Antibody Fv designs against a Campylobacterota nucleotidyl transferase domain

The target is a polymerase nucleotidyl transferase domain-containing protein from Campylobacterota, or possibly one domain of it.

Target sequence: MTKEFIINYLSEHKDEFSQKFGITKLGLFGSYVRDEAKNSSDVDILIELENNLTNIHEKKLEFKKTLEDFFHLNVDIAREKYLKPLSKQEILKEVEFV

Starting Fv, numbered sequentially along each chain: VH: QVQLVQSGAEVKKPGSSVKVSCKASGGTFSNPYDSWVRQAPGQGLEWMGGILITLGMTNYAQKFQGRVTITADESTSTAYMELSSLRSEDTAVYYCARQRRYDSPRSNRPALFLAIWGQGTTVTVSS VL: QSALTQPASVSASPGQSITISCTGTSSDVGDLDDVSWYQQHPGKAPKLLIFDVSERASGVSHRFSGSKSGNTASLTISGLQAEDEADYYCASVAPPSRWVFGTGTKVTVL

Here is the predicted structure of the unmutated complex.
């Protein structure tokens, strides 16, 4: 599992993610982006959602499970809107948006 | 309970293609993933590829890359596997199987397994 | 070239117990923390027996049990019966979404 494999799949299916989950911005961060990933490393995904999206918790959970079932790795979903300022600064320095 | 029903047996000539269907019935699926697995006479199980049906996300075994195409029609709950440039060694029974997840208390990632299998489709490639 | 190695055949008399090993042969298979087991009778589709190493699928007899130690998973059939004569396969998922099947074990009931 490589950064480029993950980025290519996310980029290839971005429109489907937008339609099904309301995702407007999608990026990879964490150990895969830093080339520090181990065989069991989590996949860290940063998202933005469309305004006034309904059933946000359900959609976020469904998106997480969808990626986990495909990658067979734990997937952590972070929303840029709710990041604390120091974490947001660190994540935005490394994130690769698709 | 959910059932997977596959299309009927096929006899094909070398160089042609085959497209096998797999229709799900009897339930609602969130996030369905279907794998295709084949078995030549007297041989073991060989994974060919799979599709996450709601998004069309596919992964193919390297051996079949370029010859296999897996597609799905979510509106009819049907997945398709097409194998091109057929050879005699492609003579096999072709299965579809539906993946399920279990949220294991021992791990933060899901345990995946092939819960439901179609009845199989015999494909015979002969001159 | 990931593979899961199983013994080619195992045989025992009715009432005995047998154990089928499934050993990972590459780093791509990992530590087999997700192994599942399948039974296949001649001319039939495979049937799920065990998932997540040791969880029995619905309707599967308690005579079937699964375990693992290191890179070796095991399926145990206790109280062997004639209908247990079949082929048995282990399987695991290598990321991403790549299913790896074991080489298969033919069980013969003597």
């Amino acid at each position: 599992m490589t950064k480029e494999f993950i980025i290519n799949y996310l980029s290839e299916h971005k429109d489907e993610f937008s339609q099904k989950f309301g995702i407007t911005k999608l990026g990879l961060f964490g150990s895969y982006v830093r080339d520090e990933a181990k065989n069991s490393s989590d996949v860290d995904i940063l998202i933005e959602l469309e305004n006034n999206l309904t059933n946000i918790h359900e959609k976020k959970l469904e998106f997480k499970k969808t990626l986990e079932d495909f990658f067979h790795l734990n997937v952590d979903i972070a929303r840029e809107k709710y990041l604390k300022p120091l974490s947001k600064q660190e994540i935005l320095k490394e994130v690769e948006f698709v | 309970q959910v059932q997977l029903v596959q299309s009927g047996a096929e006899v094909k000539k070398p160089g042609s293609s085959v497209k096998v269907s797999c229709k799900a019935s009897g339930g609602t699926f969130s996030n369905p993933y279907d794998s295709w697995v084949r078995q030549a006479p007297g041989q073991g199980l060989e994974w060919m590829g799979g599709i996450l049906i709601t998004l069309g996300m596919t992964n193919y075994a390297q051996k079949f890359q370029g010859r296999v195409t897996i597609t799905a029609d979510e509106s009819t709950s049907t997945a398709y596997m097409e194998l091109s440039s057929l050879r005699s060694e492609d003579t096999a029974v072709y299965y579809c199987a539906r993946q399920r997840r279990y949220d294991s208390p021992r791990s933060n990632r899901p345990a995946l397994f092939l819960a439901i299998w179609g009845q199989g489709t015999t494909v015979t490639v002969s001159s | 070239q990931s593979a899961l190695t199983q013994p080619a055949s195992v045989s025992a008399s009715p009432g005995q117990s047998i154990t089928i090993s499934c050993t990972g042969t590459s780093s791509d298979v990992g530590d087999l923390d997700d192994v599942s087991w399948y039974q296949q009778h001649p001319g039939k589709a495979p049937k799920l027996l065990i998932f997540d190493v040791s969880e029995r699928a619905s309707g599967v007899s308690h005579r079937f049990s699964g375990s693992k130690s290191g890179n070796t998973a095991s399926l145990t059939i206790s109280g062997l019966q004639a209908e247990d004569e079949a082929d048995y396969y282990c399987a695991s998922v290598a990321p991403p979404s790549r299913w790896v099947f074991g080489t298969g074990t033919k069980v013969t009931v003597l």

All structures and binding changes here are computed predictions, not measurements.

The first candidate has histidine in place of heavy Tyr33 and arginine in place of heavy Leu52, which lie against target Phe70 and Thr66 respectively. The model predicts severely impaired binding and finds no reliable pose. More polar side chains may suit this largely nonpolar patch poorly, but neither edit can be blamed alone. The starting design remains the parent.

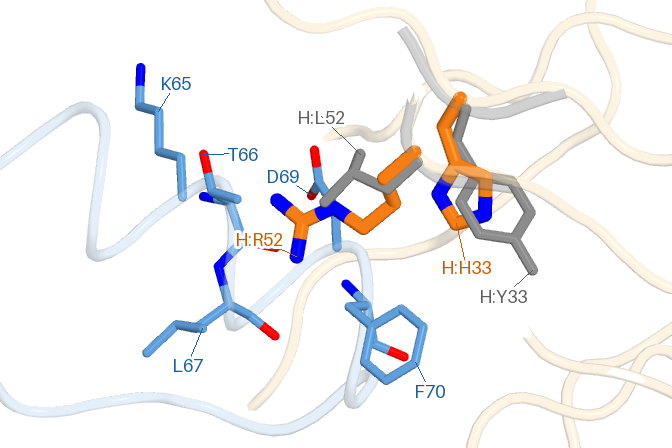
Arginine at heavy 52 and histidine at heavy 33, overlaid on the parent's pose near target Thr66, Asp69 and Phe70, with old side chains gray, new ones orange and target residues blue. In every panel, a dashed line is a polar contact in that particular model; the text follows the consensus of the predictions, so the two can differ.

Next is lysine in place of heavy Arg109, a CDR-H3 residue that touches target His72 and Leu73 and hydrogen bonds to the His72 backbone. The binder is expected to bind about as tightly. Lysine keeps the packing without the hydrogen bond, so a long, positively charged side chain may be enough. The edit is not kept.

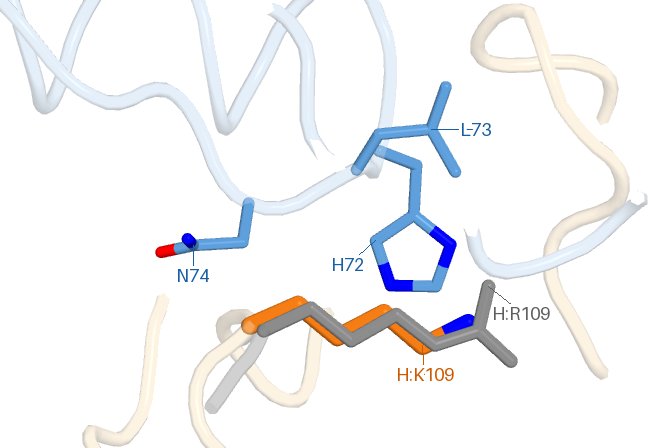
Lysine in place of heavy Arg109, with target His72, Leu73 and Asn74.

Another candidate pairs proline in place of heavy Ile53, which has no steady target contact, with phenylalanine in place of light Pro96, which rests on target Met1, Phe5 and Phe71. Predicted affinity is far lower than the parent's, and no dependable pose emerges. Adding or removing a proline could reshape either loop, but the effects cannot be separated. Both edits are dropped.

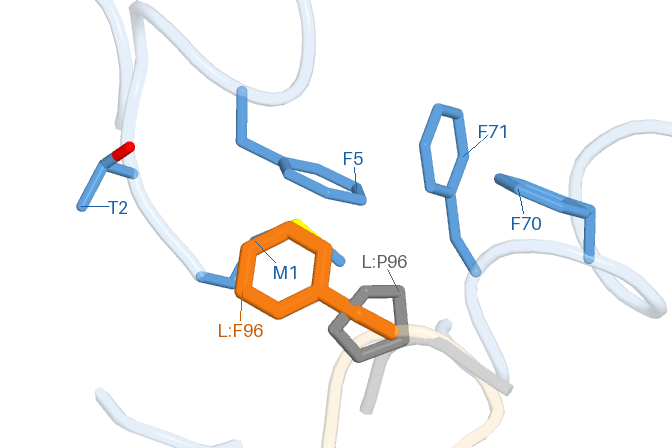
Phenylalanine in place of light Pro96, overlaid on the parent's pose near target Met1, Phe5 and Phe71.

Lysine in place of heavy Asn108 changes a CDR-H3 residue that hydrogen bonds to target Asp42 and touches target Asn74. Modelled affinity improves. Lysine keeps the Asn74 contact and loses the hydrogen bond. Attraction to the negative Asp42 is a plausible reason, although this model shows no steady salt bridge. The candidate becomes the parent.

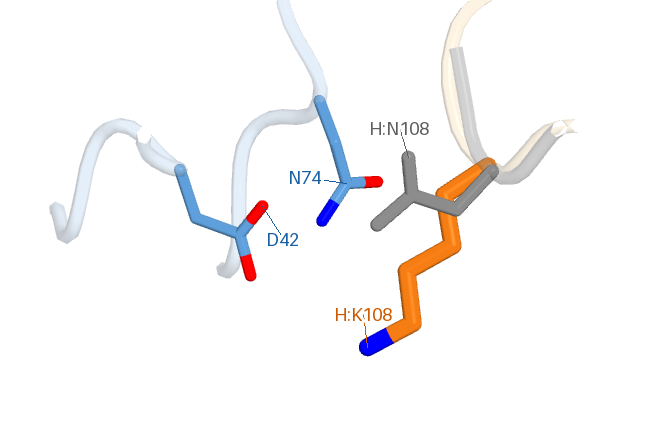
Lysine in place of heavy Asn108, with target Asp42 and Asn74.

Isoleucine in place of heavy Tyr33 removes the CDR-H1 ring that meets target Phe70. The model predicts essentially unaltered binding. Isoleucine sits against target Asp69 instead, while heavy Asn31 gains contact with target Thr66 and light Asp34 leaves target His72. These exchanges may roughly cancel, and the parent stays.

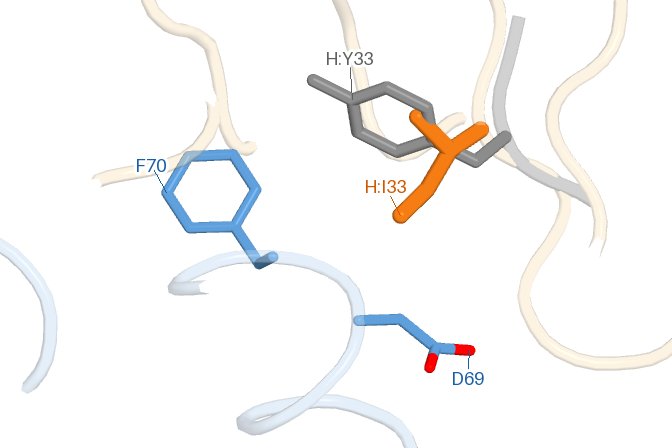
Isoleucine in place of heavy Tyr33, with target Asp69 and Phe70.

The following candidate combines isoleucine in place of heavy Tyr33, the neighbor of target Phe70, with phenylalanine in place of heavy Leu55, which lies on target Glu16, Phe17 and Lys20. It is expected to bind more tightly. Heavy Phe55 keeps those contacts, reaches target Phe21 and Thr66, and hydrogen bonds through its backbone to target His13. Heavy Ile33 now touches both Asp69 and Phe70 of the target, and heavy Leu52 also meets Phe70.

Since isoleucine alone changed little, the gain probably comes from the ring filling the space between the target's helices, possibly in cooperation with the smaller residue at heavy 33. Both edits are carried forward.

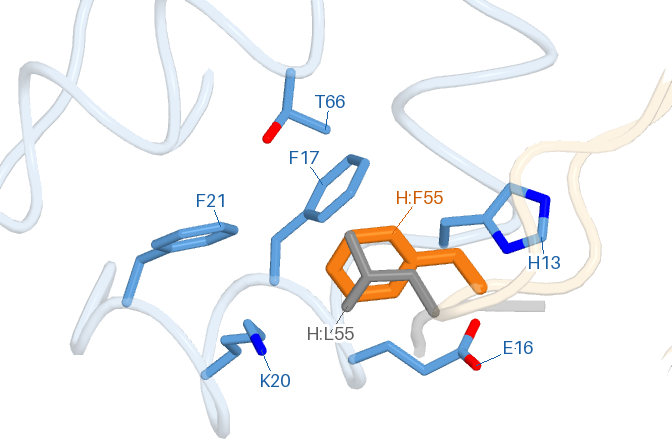
Phenylalanine in place of heavy Leu55, with target His13, Glu16, Phe17, Lys20, Phe21 and Thr66.

Tryptophan in place of heavy Asn59 enlarges a CDR-H2 residue that only grazes target Phe5, Tyr9 and Phe70. Against the parent, predicted affinity is much lower. Tryptophan settles on Phe70, but heavy Ile33 and Leu52 lose that residue, and heavy Gln99 loses its hydrogen bond to the target Asp69 backbone. The large ring seems to displace more useful contacts, and it is not kept.

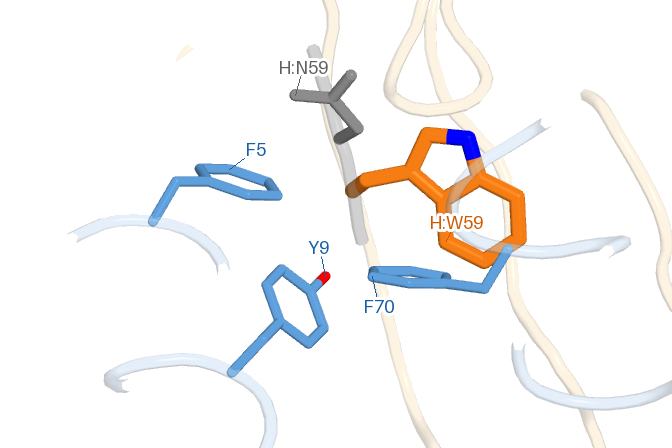
Tryptophan in place of heavy Asn59, with target Phe5, Tyr9 and Phe70.

Isoleucine in place of heavy Arg109 alters a residue that now spans target His72, Leu73 and Asn74 and bonds to the His72 backbone. Computed affinity is reduced. The packing survives and the hydrogen bond goes. Lysine lost that bond too, with little effect, so the missing charge or reach is the likelier cause. Arginine stays.

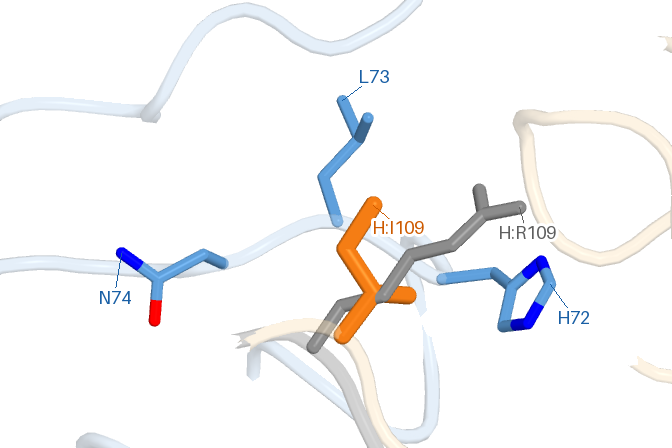
Isoleucine in place of heavy Arg109, with target His72, Leu73 and Asn74.

Valine in place of heavy Met57 shortens a CDR-H2 side chain that touches target Tyr9, His13, Phe17 and Phe70. The model predicts greatly impaired binding. Valine no longer reaches Phe17, and heavy Thr58 loses its backbone hydrogen bond to Tyr9. This aromatic hollow probably needs methionine's length and flexibility, which the parent retains.

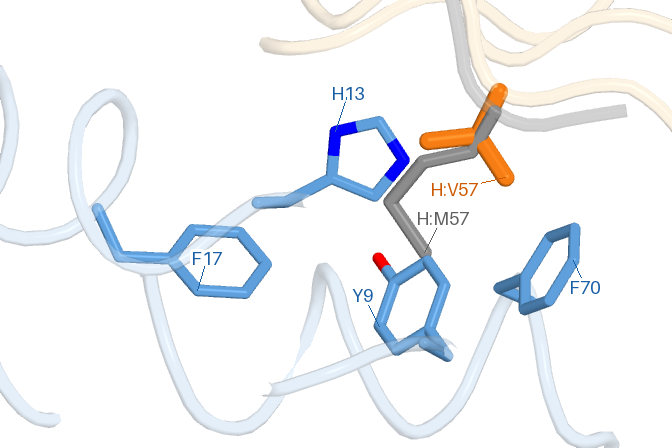
Valine in place of heavy Met57, with target Tyr9, His13, Phe17 and Phe70.

Leucine in place of heavy Arg100 edits a CDR-H3 position with no steady target contact. The binder is expected to bind more tightly. Leucine makes no steady contact either. Elsewhere, light Ser97 gains a hydrogen bond to the target Phe71 backbone, while heavy Ser30 and light Val93 lose theirs to target Glu62 and His72. The contacts do not explain the gain, which may reflect loop shape. This candidate is the new parent.

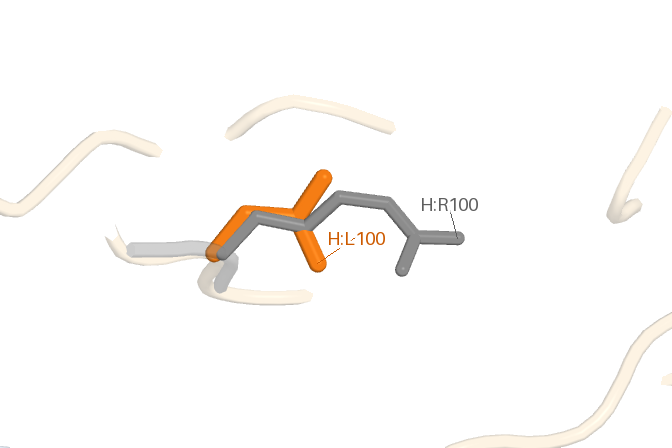
Leucine in place of heavy Arg100, with no target residue near enough to draw.

Aspartate in place of heavy Thr58 changes a residue whose backbone hydrogen bonds to target Tyr9. Predicted affinity falls far below the parent's, and the model cannot place the binder with confidence. Aspartate could in principle make the same backbone bond, so the cause is unclear, though it may disturb the strand carrying heavy Met57. The edit is dropped.

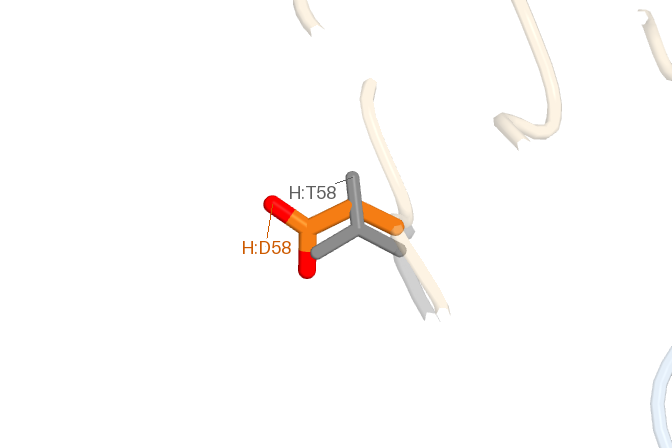
Aspartate in place of heavy Thr58, overlaid on the parent's pose, with no target residue within drawing range.

The next candidate has phenylalanine in place of heavy Asn59, which brushes target Phe5, Tyr9 and Phe70, and histidine in place of heavy Gln99, which bonds to the target Asp69 backbone. Modelled affinity is sharply reduced. Histidine makes no steady contact, and phenylalanine lands on Phe70 as heavy Ile33 leaves it. This resembles the crowding suspected with tryptophan, but either edit could be responsible. Neither is kept.

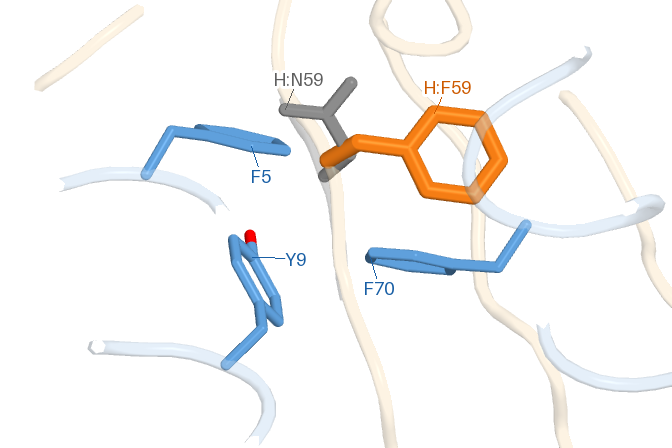
Phenylalanine in place of heavy Asn59, with target Phe5, Tyr9 and Phe70.

Lysine in place of heavy Pro110 changes a CDR-H3 residue that rests on target Glu68 and bonds through its backbone to target His72. The model predicts badly impaired binding. That bond remains, but the Glu68 contact goes, and heavy Arg101 and Arg109 lose hydrogen bonds to the target backbone at Lys65 and His72 respectively. Proline's rigidity probably positions these neighbors, and it stays.

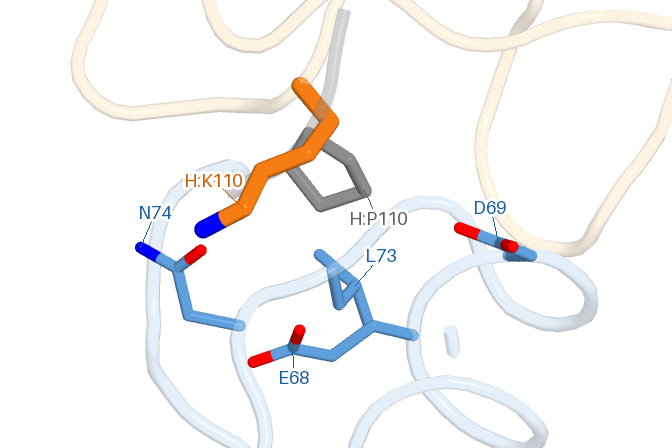
Lysine in place of heavy Pro110, with target Glu68, Asp69, Leu73 and Asn74.

Tyrosine in place of light Ser97 replaces a CDR-L3 residue that hydrogen bonds to the backbone of target Phe70 and Phe71. The binder is expected to bind much less tightly. Tyrosine lies against Phe70 without those bonds, and heavy Ile33 loses Phe70. A small hydroxyl side chain probably suits the exposed backbone at this helix end better, so the parent is unchanged.

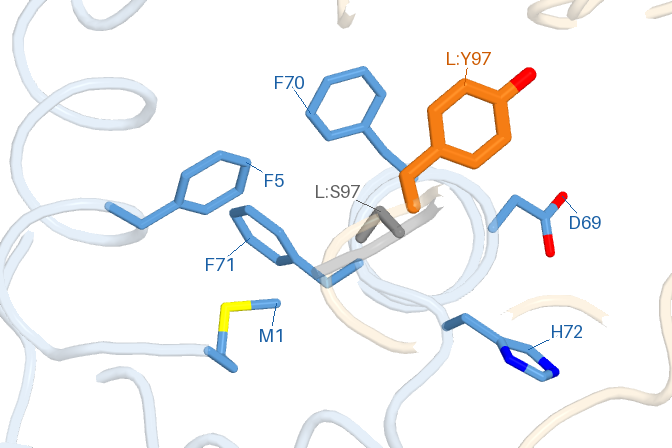
Tyrosine in place of light Ser97, with target Phe70, Phe71 and His72.

Isoleucine in place of heavy Phe55 removes the ring lying on target Glu16, Phe17, Lys20 and Phe21, at a position whose backbone bonds to target His13. Predicted affinity is far lower than the parent's. Isoleucine touches His13 but loses the bond and Phe21, while heavy Ile33 and Leu52 come off target Phe70. As with the earlier leucine, an aliphatic side chain seems to fill this site less well. Phenylalanine stays.

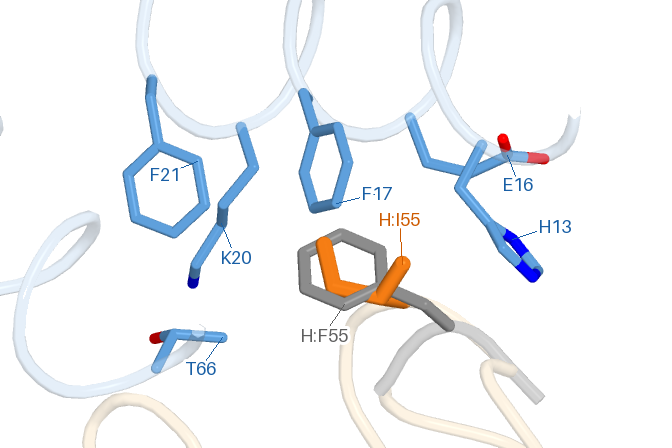
Isoleucine in place of heavy Phe55, with target His13, Glu16, Phe17, Lys20 and Phe21.

Alanine in place of heavy Pro110 again changes the residue that meets target Glu68 and His72. Computed affinity is reduced. Alanine only skims target Asp69 and His72. Heavy Asp103 gains a salt bridge with target Lys65, but the positive heavy Arg101 also comes close to that lysine. The loop appears to shift without proline, and the edit is dropped.

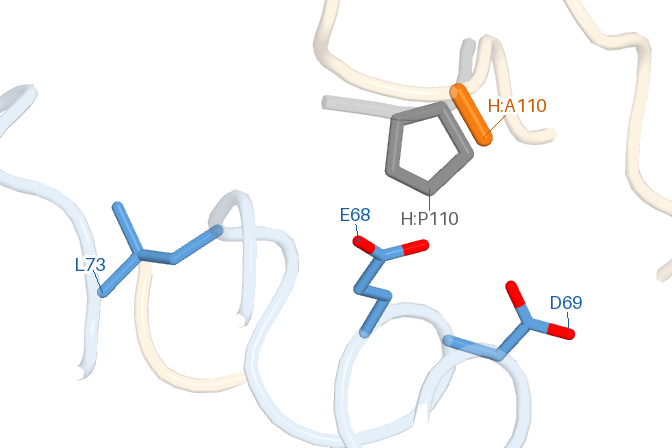
Alanine in place of heavy Pro110, with target Glu68, Asp69 and Leu73.

Tyrosine in place of heavy Ile33, which touches target Asp69 and Phe70, restores the starting residue. The model predicts strongly impaired binding. Tyrosine meets only Phe70, and heavy Thr54 and light Ser97 lose their contacts with target Lys20 and Phe71 respectively. The two residues were about equal at heavy 33 earlier, so the preference appears to depend on later edits, perhaps heavy Phe55. Isoleucine is retained.

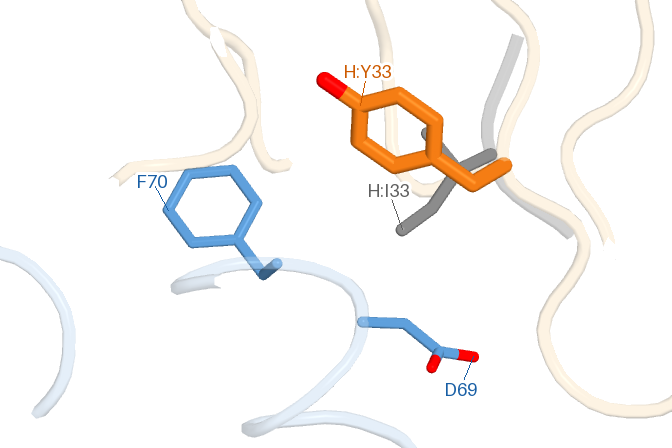
Tyrosine in place of heavy Ile33, with target Asp69 and Phe70.

Valine in place of heavy Pro110 puts a branched side chain at the position touching target Glu68 and His72. The binder is expected to bind less tightly. Valine keeps the backbone bond to His72 but, like lysine and alanine, loses Glu68. Proline's ring and backbone constraint therefore seem to matter more than nonpolar bulk, and the parent stands.

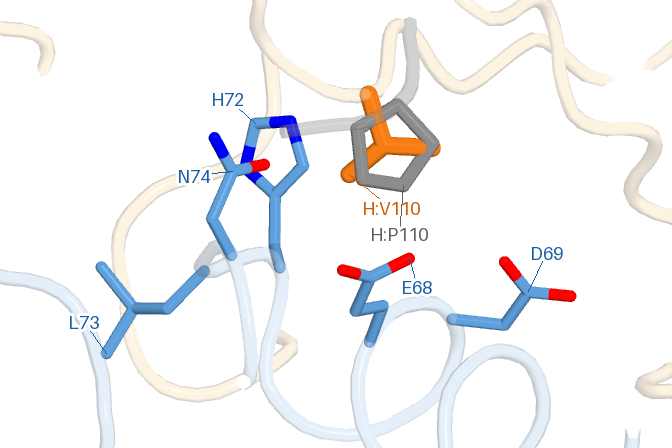
Valine in place of heavy Pro110, with target Glu68, Asp69, His72, Leu73 and Asn74.

The best design carries heavy Ile33, Phe55, Leu100 and Lys108, with the light chain unchanged. It is predicted to bind far better than the start, through a confidently modelled interface in which heavy Lys108 does form a salt bridge with target Asp42.

Final Fv: VH: QVQLVQSGAEVKKPGSSVKVSCKASGGTFSNPIDSWVRQAPGQGLEWMGGILITFGMTNYAQKFQGRVTITADESTSTAYMELSSLRSEDTAVYYCARQLRYDSPRSKRPALFLAIWGQGTTVTVSS VL: QSALTQPASVSASPGQSITISCTGTSSDVGDLDDVSWYQQHPGKAPKLLIFDVSERASGVSHRFSGSKSGNTASLTISGLQAEDEADYYCASVAPPSRWVFGTGTKVTVL

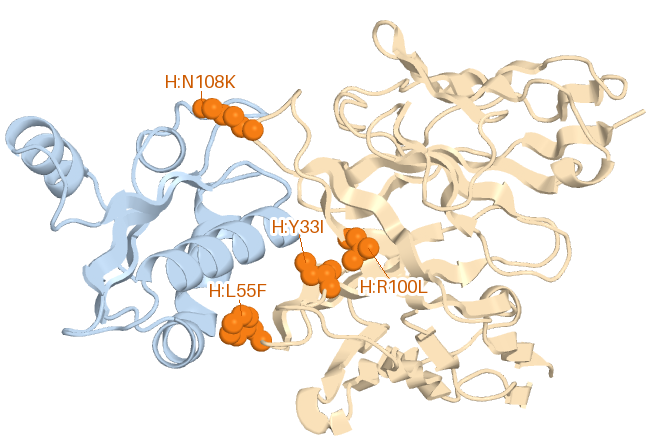
The final complex, with the target pale blue, the binder pale orange and side chains that differ from the start as orange spheres.

On the target's helical face, the predictions favor close nonpolar packing: an aromatic ring at heavy 55 against target Phe17 and Phe21, a long flexible side chain at heavy 57 reaching among target Tyr9, Phe17 and Phe70, and, in this setting, isoleucine at heavy 33 beside target Asp69 and Phe70. Along the target's acidic patch and neighboring loop, they favor positive charge at heavy 108 and 109, a rigid proline at heavy 110, and a small hydrogen-bonding residue at light 97. Leucine at heavy 100 is favored for unclear reasons. Heavy Arg101 forms salt bridges with target Glu68 and Asp69 but was never varied.

The predictions argue against short branched side chains at heavy 55, 57 and 109, aspartate at heavy 58, and replacing heavy Pro110. They also disfavor extra rings around target Phe70, at heavy 59 or light 97, where each new contact comes with the loss of existing ones.